# Design review: a minibinder against a Bacillales DUF192 protein

The target is a DUF192 domain-containing protein from Bacillales, and the sequence used here may be a single domain of it.

Target sequence: MQLVIRETREVVASEVKEAYTFAKRLKGLMFTGRLPEWTAIHLAPCTSVHTFFMKYAIDVVHMDDQSMVTGVETGLKPGKLGKKFRGTHSIVELPAGTAAKTTLVPGQILVFEKGEI

The site combines a largely hydrophobic helical stretch with neighbouring loops that offer aromatic side chains and exposed backbone. The binder has 67 residues, arranged as three helices and a short C-terminal tail.

Starting design: QNEYSEEELARLAKLFKKLVMEILKEDPDLDDDELESAIRSRAEASGDKNLKKAAAIFLRMAEYNSQ

The two are predicted to dock like this:
């Protein structure tokens, strides 16, 4: 599963980890290393995040229930409460700096596509 | 509506993370209900006021954010 901006066809992540249960969200946080490059964590349903279990900054992409980006929070440092954006239904966490490498902006649609493998 | 400072939340998060890691090290395949129950049970049995507080805060945050 990969994550693509519909409007630009840019690949934001080549692997998406699904964190749709409480246990998976906690297990994901217990990997203390950096989130691997080109890897996203999709948290759904989810309206906000925090970084109190993280040791590295992340980029946070908020989406509504139609996968339209409602907000982008770049470089959220460890030990912080994330911002809230109206209409958020799910969130994608990315390695810090990923959003800057793309044209991600609010209003774009994110598509989850079957990757190879 | 008393909110803890980010600094205090960070300290409590260290306690919570340690607890969860110990539980998952013993039983890595717990489902949501089993994991939540193990967290509550161990925090209560510990008698540690800060660990009990950490469990209450971070379990509630995870449940609230998943709505």
């Amino acid at each position: 599963m990969q994550l693509v901006i519909r409007e630009t066809r840019e690949v934001v992540a080549s692997e998406v980890k699904e964190a749709y249960t409480f246990a998976k969200r906690l297990k994901g946080l217990m990997f203390t290393g950096r989130l691997p490059e080109w890897t996203a964590i999709h948290l759904a349903p989810c309206t906000s995040v925090h970084t109190f279990f993280m040791k590295y900054a992340i980029d946070v992409v908020h989406m509504d229930d139609q996968s339209m980006v409602t907000g982008v929070e770049t470089g959220l440092k460890p030990g912080k409460l994330g911002k809230k954006f109206r209409g958020t239904h799910s969130i994608v966490e990315l390695p810090a700096g990923t959003a800057a490498k793309t044209t991600l902006v609010p209003g774009q649609i994110l598509v989850f596509e079957k990757g190879e493998i | 509506q008393n909110e803890y400072s980010e600094e205090e939340l960070a300290r409590l998060a260290k306690l919570f993370k340690k607890l969860v890691m110990e539980i998952l090290k013993e039983d890595p395949d717990l489902d949501d209900d089993e994991l939540e129950s193990a967290i509550r049970s161990r925090a209560e049995a510990s008698g540690d006021k800060n660990l009990k507080k950490a469990a209450a805060i971070f379990l509630r945050m995870a449940e609230y954010n998943s709505q």

All structures and binding outcomes described here come from prediction, and none has been measured.

At the start, binder helix 1 runs from target Lys80 and Phe52, past Phe53, to Met30 and Lys27. Helix 2 meets target Phe22 and Ala23, helix 3 spans target Phe22 and His50, and the tail reaches target Thr47 and Ser48. Each mutant is made from the best design so far, called the template, and compared with it. All substitutions are in the binder.

## 1. Position 29

According to the prediction, aspartate 29 to asparagine makes the binder no better or worse at holding the target. Neither side chain makes a lasting target contact from this loop between helices 1 and 2, which probably explains why the charge matters little. Binder Lys17 gains packing on target Phe31 without evident benefit, and the template stays.

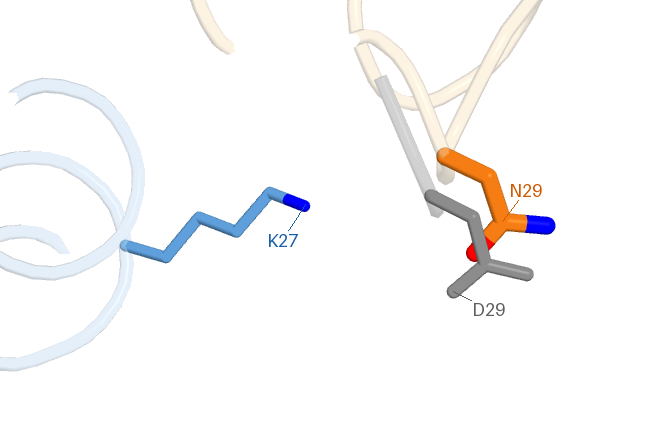
Aspartate 29 to asparagine, with the old side chain in gray, the new one in orange and target Lys27 in blue. Each close-up shows one of several predicted models, with close polar atoms joined by dashes; the description keeps to bonds found in a majority of the models.

## 2. Position 58

Predicted affinity following phenylalanine 58 to histidine turns out lower. In the template, Phe58 on helix 3 lies against target His50, Phe52 and Phe53. The mutant cannot be placed reliably on the target, so its contacts are unknown, but a smaller, more polar ring plausibly suits this aromatic patch less well. Phe58 stays.

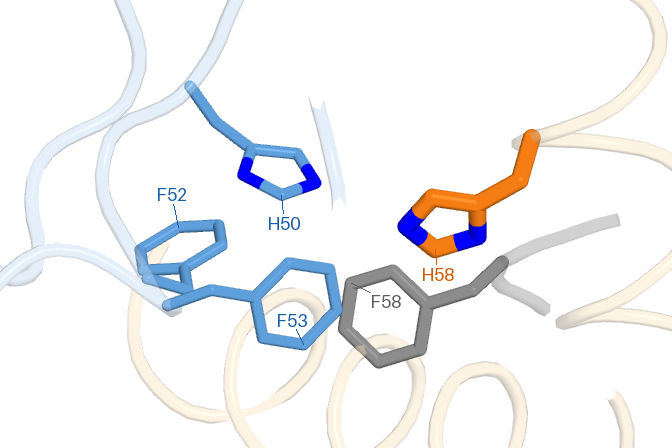
Phenylalanine 58 to histidine, with target His50, Phe52 and Phe53.

## 3. Positions 17 and 28

The expected effect on affinity of lysine 17 to tryptophan with proline 28 to glutamate is detrimental. Binder Lys17 on helix 1 rests on target Met30, and the backbone of binder Pro28 in the next loop hydrogen-bonds to target Lys27. No dependable binding arrangement emerges for the mutant. Either the bulky indole or a looser loop could be responsible, and neither is kept.

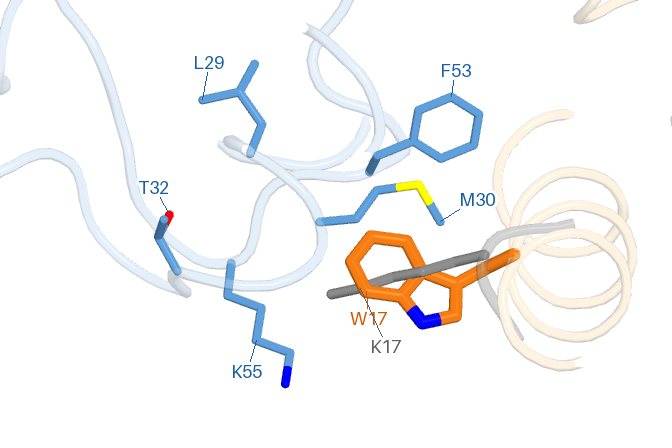
Lysine 17 to tryptophan, with target Leu29, Met30 and Phe53.

## 4. Positions 6 and 17

Glutamate 6 to aspartate with lysine 17 to arginine is expected to weaken the complex. Glu6 on binder helix 1 packs against target Phe52 and Lys80, forms a salt bridge with Lys80 and hydrogen-bonds to the Leu81 backbone. Aspartate keeps only the salt bridge, presumably because it is too short for the rest. Binder Arg17 still rests on target Met30 and adds a hydrogen bond to its backbone. Position 6 looks the likelier cause, though it is not isolated. The template stays.

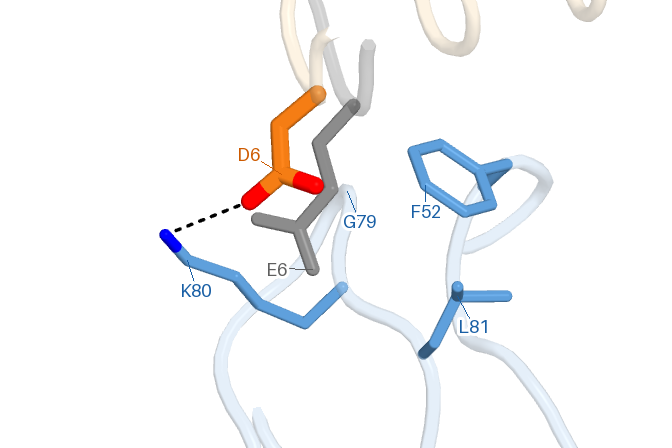
Glutamate 6 to aspartate, with target Phe52, Lys80 and Leu81.

## 5. Position 66

According to the prediction, serine 66 to phenylalanine leaves the binder about as good at holding the target. This tail serine only grazes target Arg25 and Pro45, and the phenylalanine only grazes target Thr47, so the ring apparently finds nowhere to settle. Binder Tyr64 gains packing on target Pro45, but the substitution is not retained.

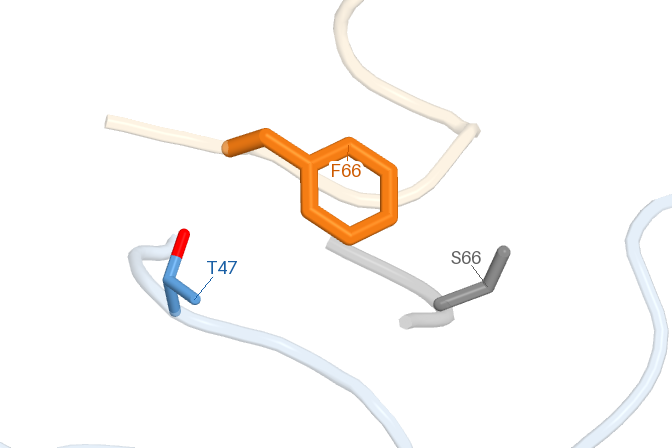
Serine 66 to phenylalanine, with target Thr47 and the old binder laid onto the new pose.

## 6. Positions 63 and 66

Computed affinity following glutamate 63 to lysine and serine 66 to glutamate turns out higher. Position 63 on helix 3 has no persistent target contact before or after, and binder Glu66 merely brushes target Ser48 and Lys84. The neighbouring tail contacts shift, however. Binder Gln67 now lies against target Arg25 and Cys46, while binder Asn65 gains packing on target Pro45 and loses its hydrogen bond to the Ser48 backbone. The redistributed charge may seat the tail better, though neither substitution can take the credit alone. Both enter the template.

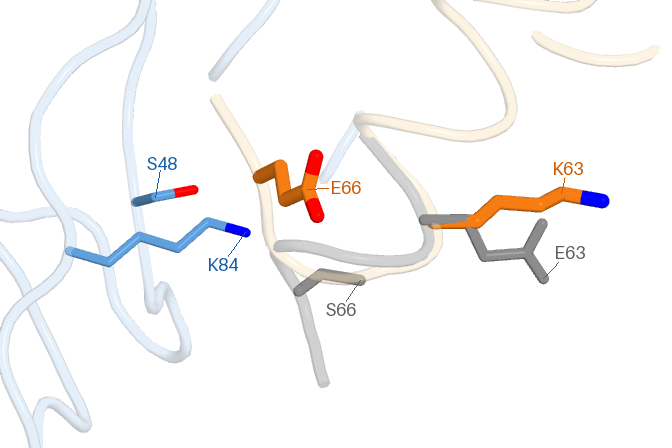
Serine 66 to glutamate and glutamate 63 to lysine, with target Ser48 and Lys84 and the old binder overlaid on the new pose.

## 7. Positions 59 and 65

The modelled effect on affinity of leucine 59 to isoleucine with asparagine 65 to glycine is beneficial. Position 59 on helix 3 contacts target Phe22 either way. In the tail, glycine gives up the asparagine's packing on target Pro45 and Cys46 but keeps a backbone hydrogen bond to Thr47. Elsewhere, binder Phe16, Lys17 and Glu36 gain packing on target Leu26, Phe53 and Phe22, respectively. A more flexible tail or the differently branched isoleucine may let the helices settle. Both are carried forward.

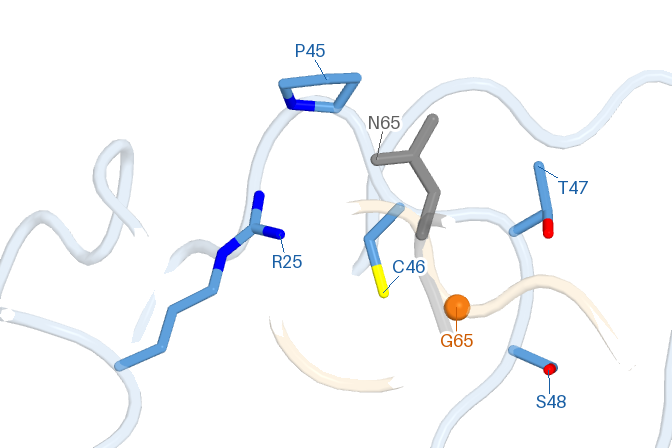
Asparagine 65 to glycine, with target Pro45, Cys46, Thr47 and Ser48.

## 8. Positions 17 and 24

Lysine 17 to leucine with leucine 24 to tyrosine, both on helix 1, is expected to weaken the complex. Leucine at 17 reproduces the lysine's packing on target Met30 and Phe53. Binder Leu24, however, fits against target Lys27 and Phe31, whereas tyrosine only skims target Ala23, Leu26 and Lys27. The backbones of binder Pro28 and Leu30 also lose their hydrogen bonds to target Lys27, suggesting that the larger ring unseats this corner. The template stays.

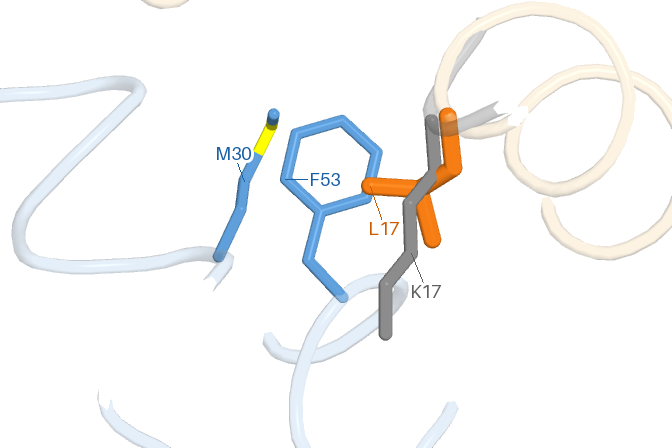
Lysine 17 to leucine, with target Met30 and Phe53.

## 9. Position 62

According to the prediction, alanine 62 to isoleucine makes the binder better at holding the target. The alanine on helix 3 touches target Phe22 and Leu26. Isoleucine packs against target Phe22 and Arg25 and preserves the backbone hydrogen bond to Arg25. Binder Gln67 also gains hydrogen bonds to target Ser48 and the Val49 backbone, plus packing on Leu81. The larger hydrophobic side chain probably fills spare room and helps position the tail. Ile62 joins the template.

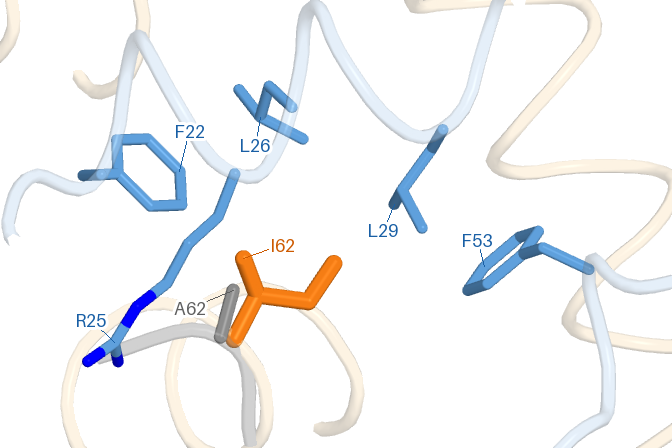
Alanine 62 to isoleucine, with target Phe22, Arg25, Leu26, Leu29 and Phe53.

## 10. Positions 63 and 66

Predicted affinity following lysine 63 to arginine and glutamate 66 to proline turns out far lower. Arginine retains the lysine's packing on target Phe22 and its backbone hydrogen bond to target Arg25. Where the glutamate hardly meets the target, proline presses against target Ser48, Val49, His50 and Leu81 and hydrogen-bonds to Ser48. Meanwhile, binder Gly65 loses backbone hydrogen bonds with target Thr47 and Ser48. The rigid proline may pull the tail out of register. Neither substitution is kept.

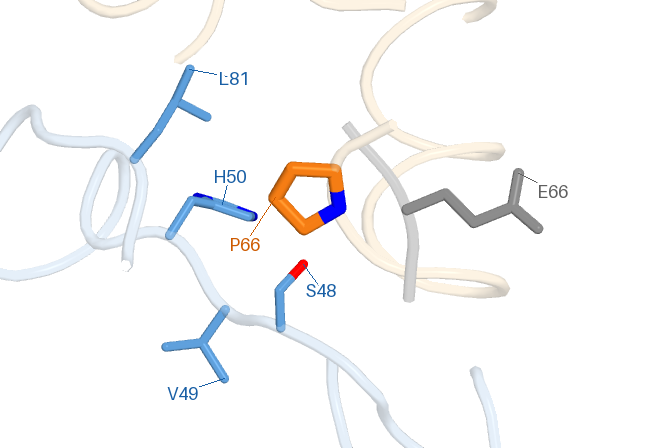
Glutamate 66 to proline, with target Ser48, Val49, His50 and Leu81 and the old binder laid onto the new pose.

## 11. Positions 6 and 64

The expected effect on affinity of glutamate 6 to alanine with tyrosine 64 to phenylalanine is strongly detrimental. Alanine touches only target Phe52, giving up the Lys80 salt bridge and the Leu81 hydrogen bond. Position 64 on helix 3 loses its faint contact with target Arg25, Pro45 and Cys46. Binder Leu9 and Phe58 also leave target Leu81 and Phe52, respectively, and binder Lys63 loses its bond to target Arg25. Removal of the glutamate anchor is a plausible but unisolated cause. The template stays.

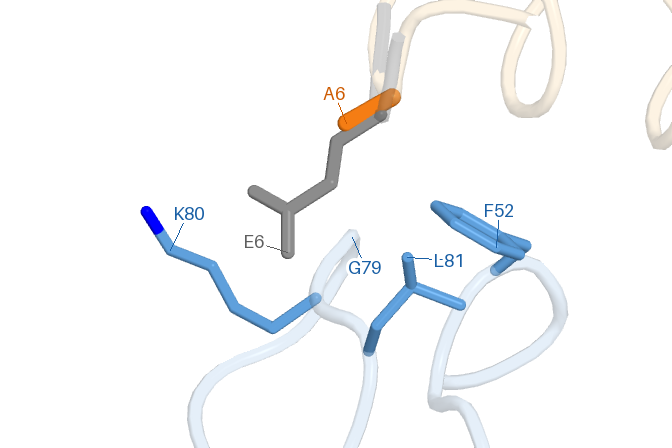
Glutamate 6 to alanine, with target Phe52, Lys80 and Leu81.

## 12. Position 66

Glutamate 66 to methionine is expected to weaken the complex greatly. The glutamate just brushes target Thr47 and Ser48, while methionine settles on target Val49 and His50. Binder Gln67 trades its backbone hydrogen bond to target Ser48 for one to His50. Binder Phe58 loses target Phe52 and binder Lys63 loses its bond to target Arg25, although binder Val20 gains target Leu29. As with proline, tucking position 66 into this loop seems to displace more useful contacts. Glu66 stays.

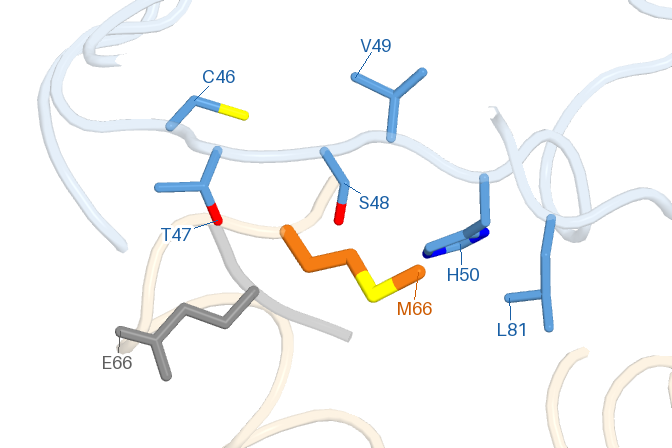
Glutamate 66 to methionine, with target Ser48, Val49 and His50.

## 13. Positions 6 and 36

According to the prediction, glutamate 6 to glutamine with glutamate 36 to leucine makes the binder much worse at holding the target. Glutamine still lies against target Phe52 and Lys80 but lacks the salt bridge and the Leu81 hydrogen bond. On helix 2, leucine contacts target Phe22 as the glutamate does. Binder Gln67 loses contacts with target Ser48, Val49 and Leu81, while binder Met21 and Leu24 gain target Phe31. The charge at position 6 appears to matter, though the leucine may share the blame. Neither is kept.

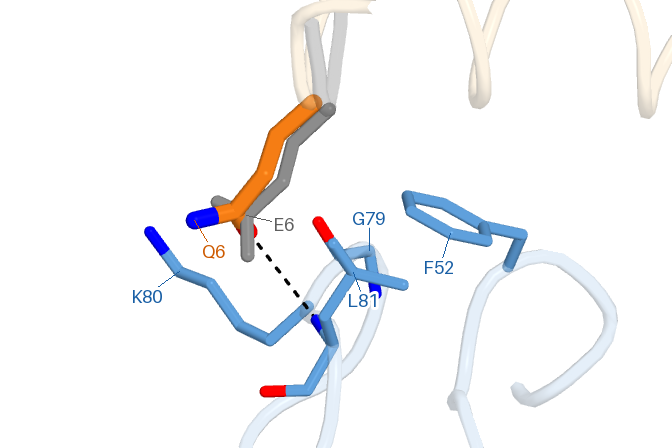
Glutamate 6 to glutamine, with target Phe52, Lys80 and Leu81.

## 14. Positions 63 and 67

Computed affinity following lysine 63 to glutamate and glutamine 67 to glycine turns out far lower. Position 63 loses its hold on target Phe22 and Arg25. The terminal glycine bonds backbone to backbone with target Ser48, but cannot supply the glutamine's packing on target Ser48, Leu81 and Lys84 or its hydrogen bonds to the Val49 and Gly82 backbones. Binder Phe58 also loses target Phe52, and binder Gly65 a bond with target Ser48. Both substitutions remove contacts, so either could contribute. The template stays.

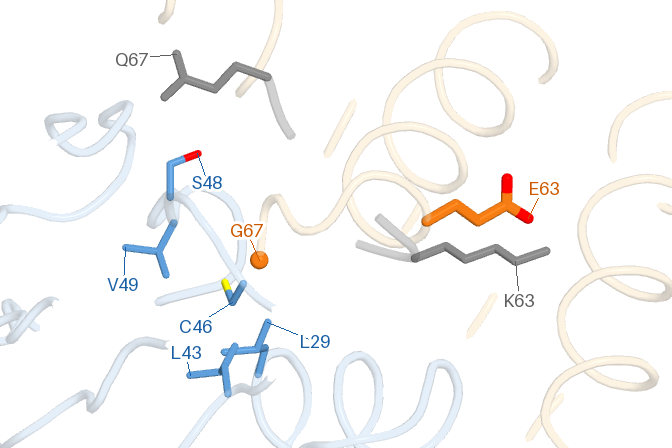
Glutamine 67 to glycine and lysine 63 to glutamate, with target Cys46, Ser48 and Val49 and the old binder overlaid on the new pose.

## 15. Position 36

The modelled effect on affinity of glutamate 36 to aspartate is beneficial. The glutamate leans on target Phe22, which the shorter aspartate scarcely reaches. Binder Asp32 gains packing on target Thr21, and binder Met21 and Leu24 on target Phe31. Less bulk beside target Phe22 may let helices 1 and 2 seat better. The Phe31 contacts alone guarantee nothing, since mutant 13 also makes them. Asp36 enters the template.

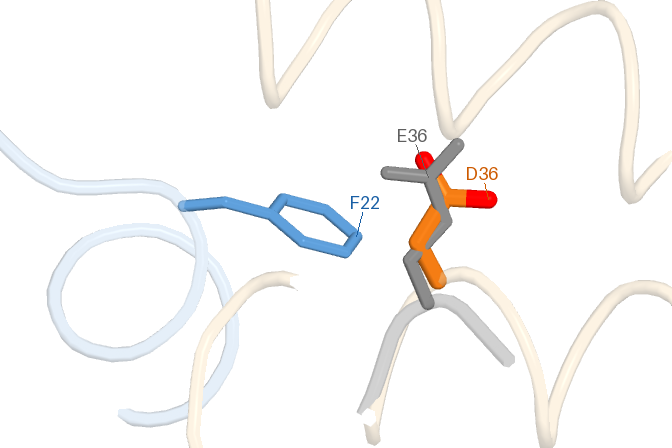
Glutamate 36 to aspartate, with target Phe22.

## 16. Positions 36 and 64

Aspartate 36 to leucine with tyrosine 64 to valine is expected to weaken the complex greatly. Leucine restores packing on target Phe22, and the contacts just gained with target Thr21 and Phe31 disappear, consistent with crowding at position 36. Valine loses the tyrosine's light touch on target Arg25, Pro45 and Cys46, and may also suit helix 3 poorly. The two effects cannot be separated, and neither substitution is kept.

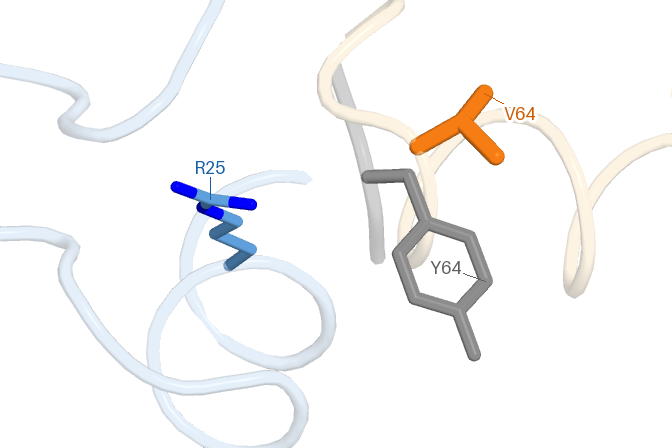
Tyrosine 64 to valine, with target Arg25.

## The best design and what the target wants

Mutant 15 is the best overall, with a confidently modelled interface and far better predicted binding than the start. It carries Asp36, Ile59, Ile62, Lys63, Gly65 and Glu66, of which only Asp36 and Ile62 are introduced singly.

Final design: QNEYSEEELARLAKLFKKLVMEILKEDPDLDDDELDSAIRSRAEASGDKNLKKAAAIFIRMIKYGEQ

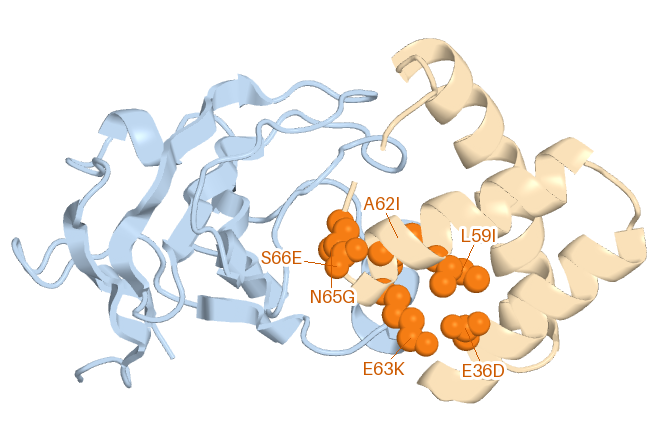
The whole final complex, with the target in pale blue, the binder in pale orange and side chains that differ from the start as orange spheres.

The predictions favor a broad hydrophobic face. On binder helix 3, that means phenylalanine rather than histidine at 58, against target His50, Phe52 and Phe53. It also means isoleucine at 62, which in the final design reaches target Phe22, Arg25, Leu26, Leu29 and Phe53. On helix 1, binder Leu9 and Ala13 cover target Phe52, while binder Phe16, Lys17, Val20, Met21 and Leu24 line the target's helical stretch. Binder Leu35, Ile39, Ile59 and Lys63 surround target Phe22, beside which a short aspartate is preferred at binder position 36.

At the edges, the predictions favor polar anchors. Binder Asp32 bonds to the backbone of target Phe22 and Ala23. Binder Glu6 has both the length and the charge to engage target Lys80 and Leu81, and every mutant replacing it fares worse, though always with a second substitution. In the tail, binder Gly65 pairs with the backbone of target Thr47 and Ser48, and binder Gln67 bonds to target Val49 and Gly82.

The predictions argue against proline or methionine at binder position 66, where a glutamate that stays mostly clear of the target does better. Less certainly, because the evidence comes from paired substitutions, they also disfavor tyrosine at 24, leucine at 36 and replacement of binder Lys17, Lys63, Tyr64 or Gln67. On this target, extra packing appears to help only when the surrounding contacts survive it.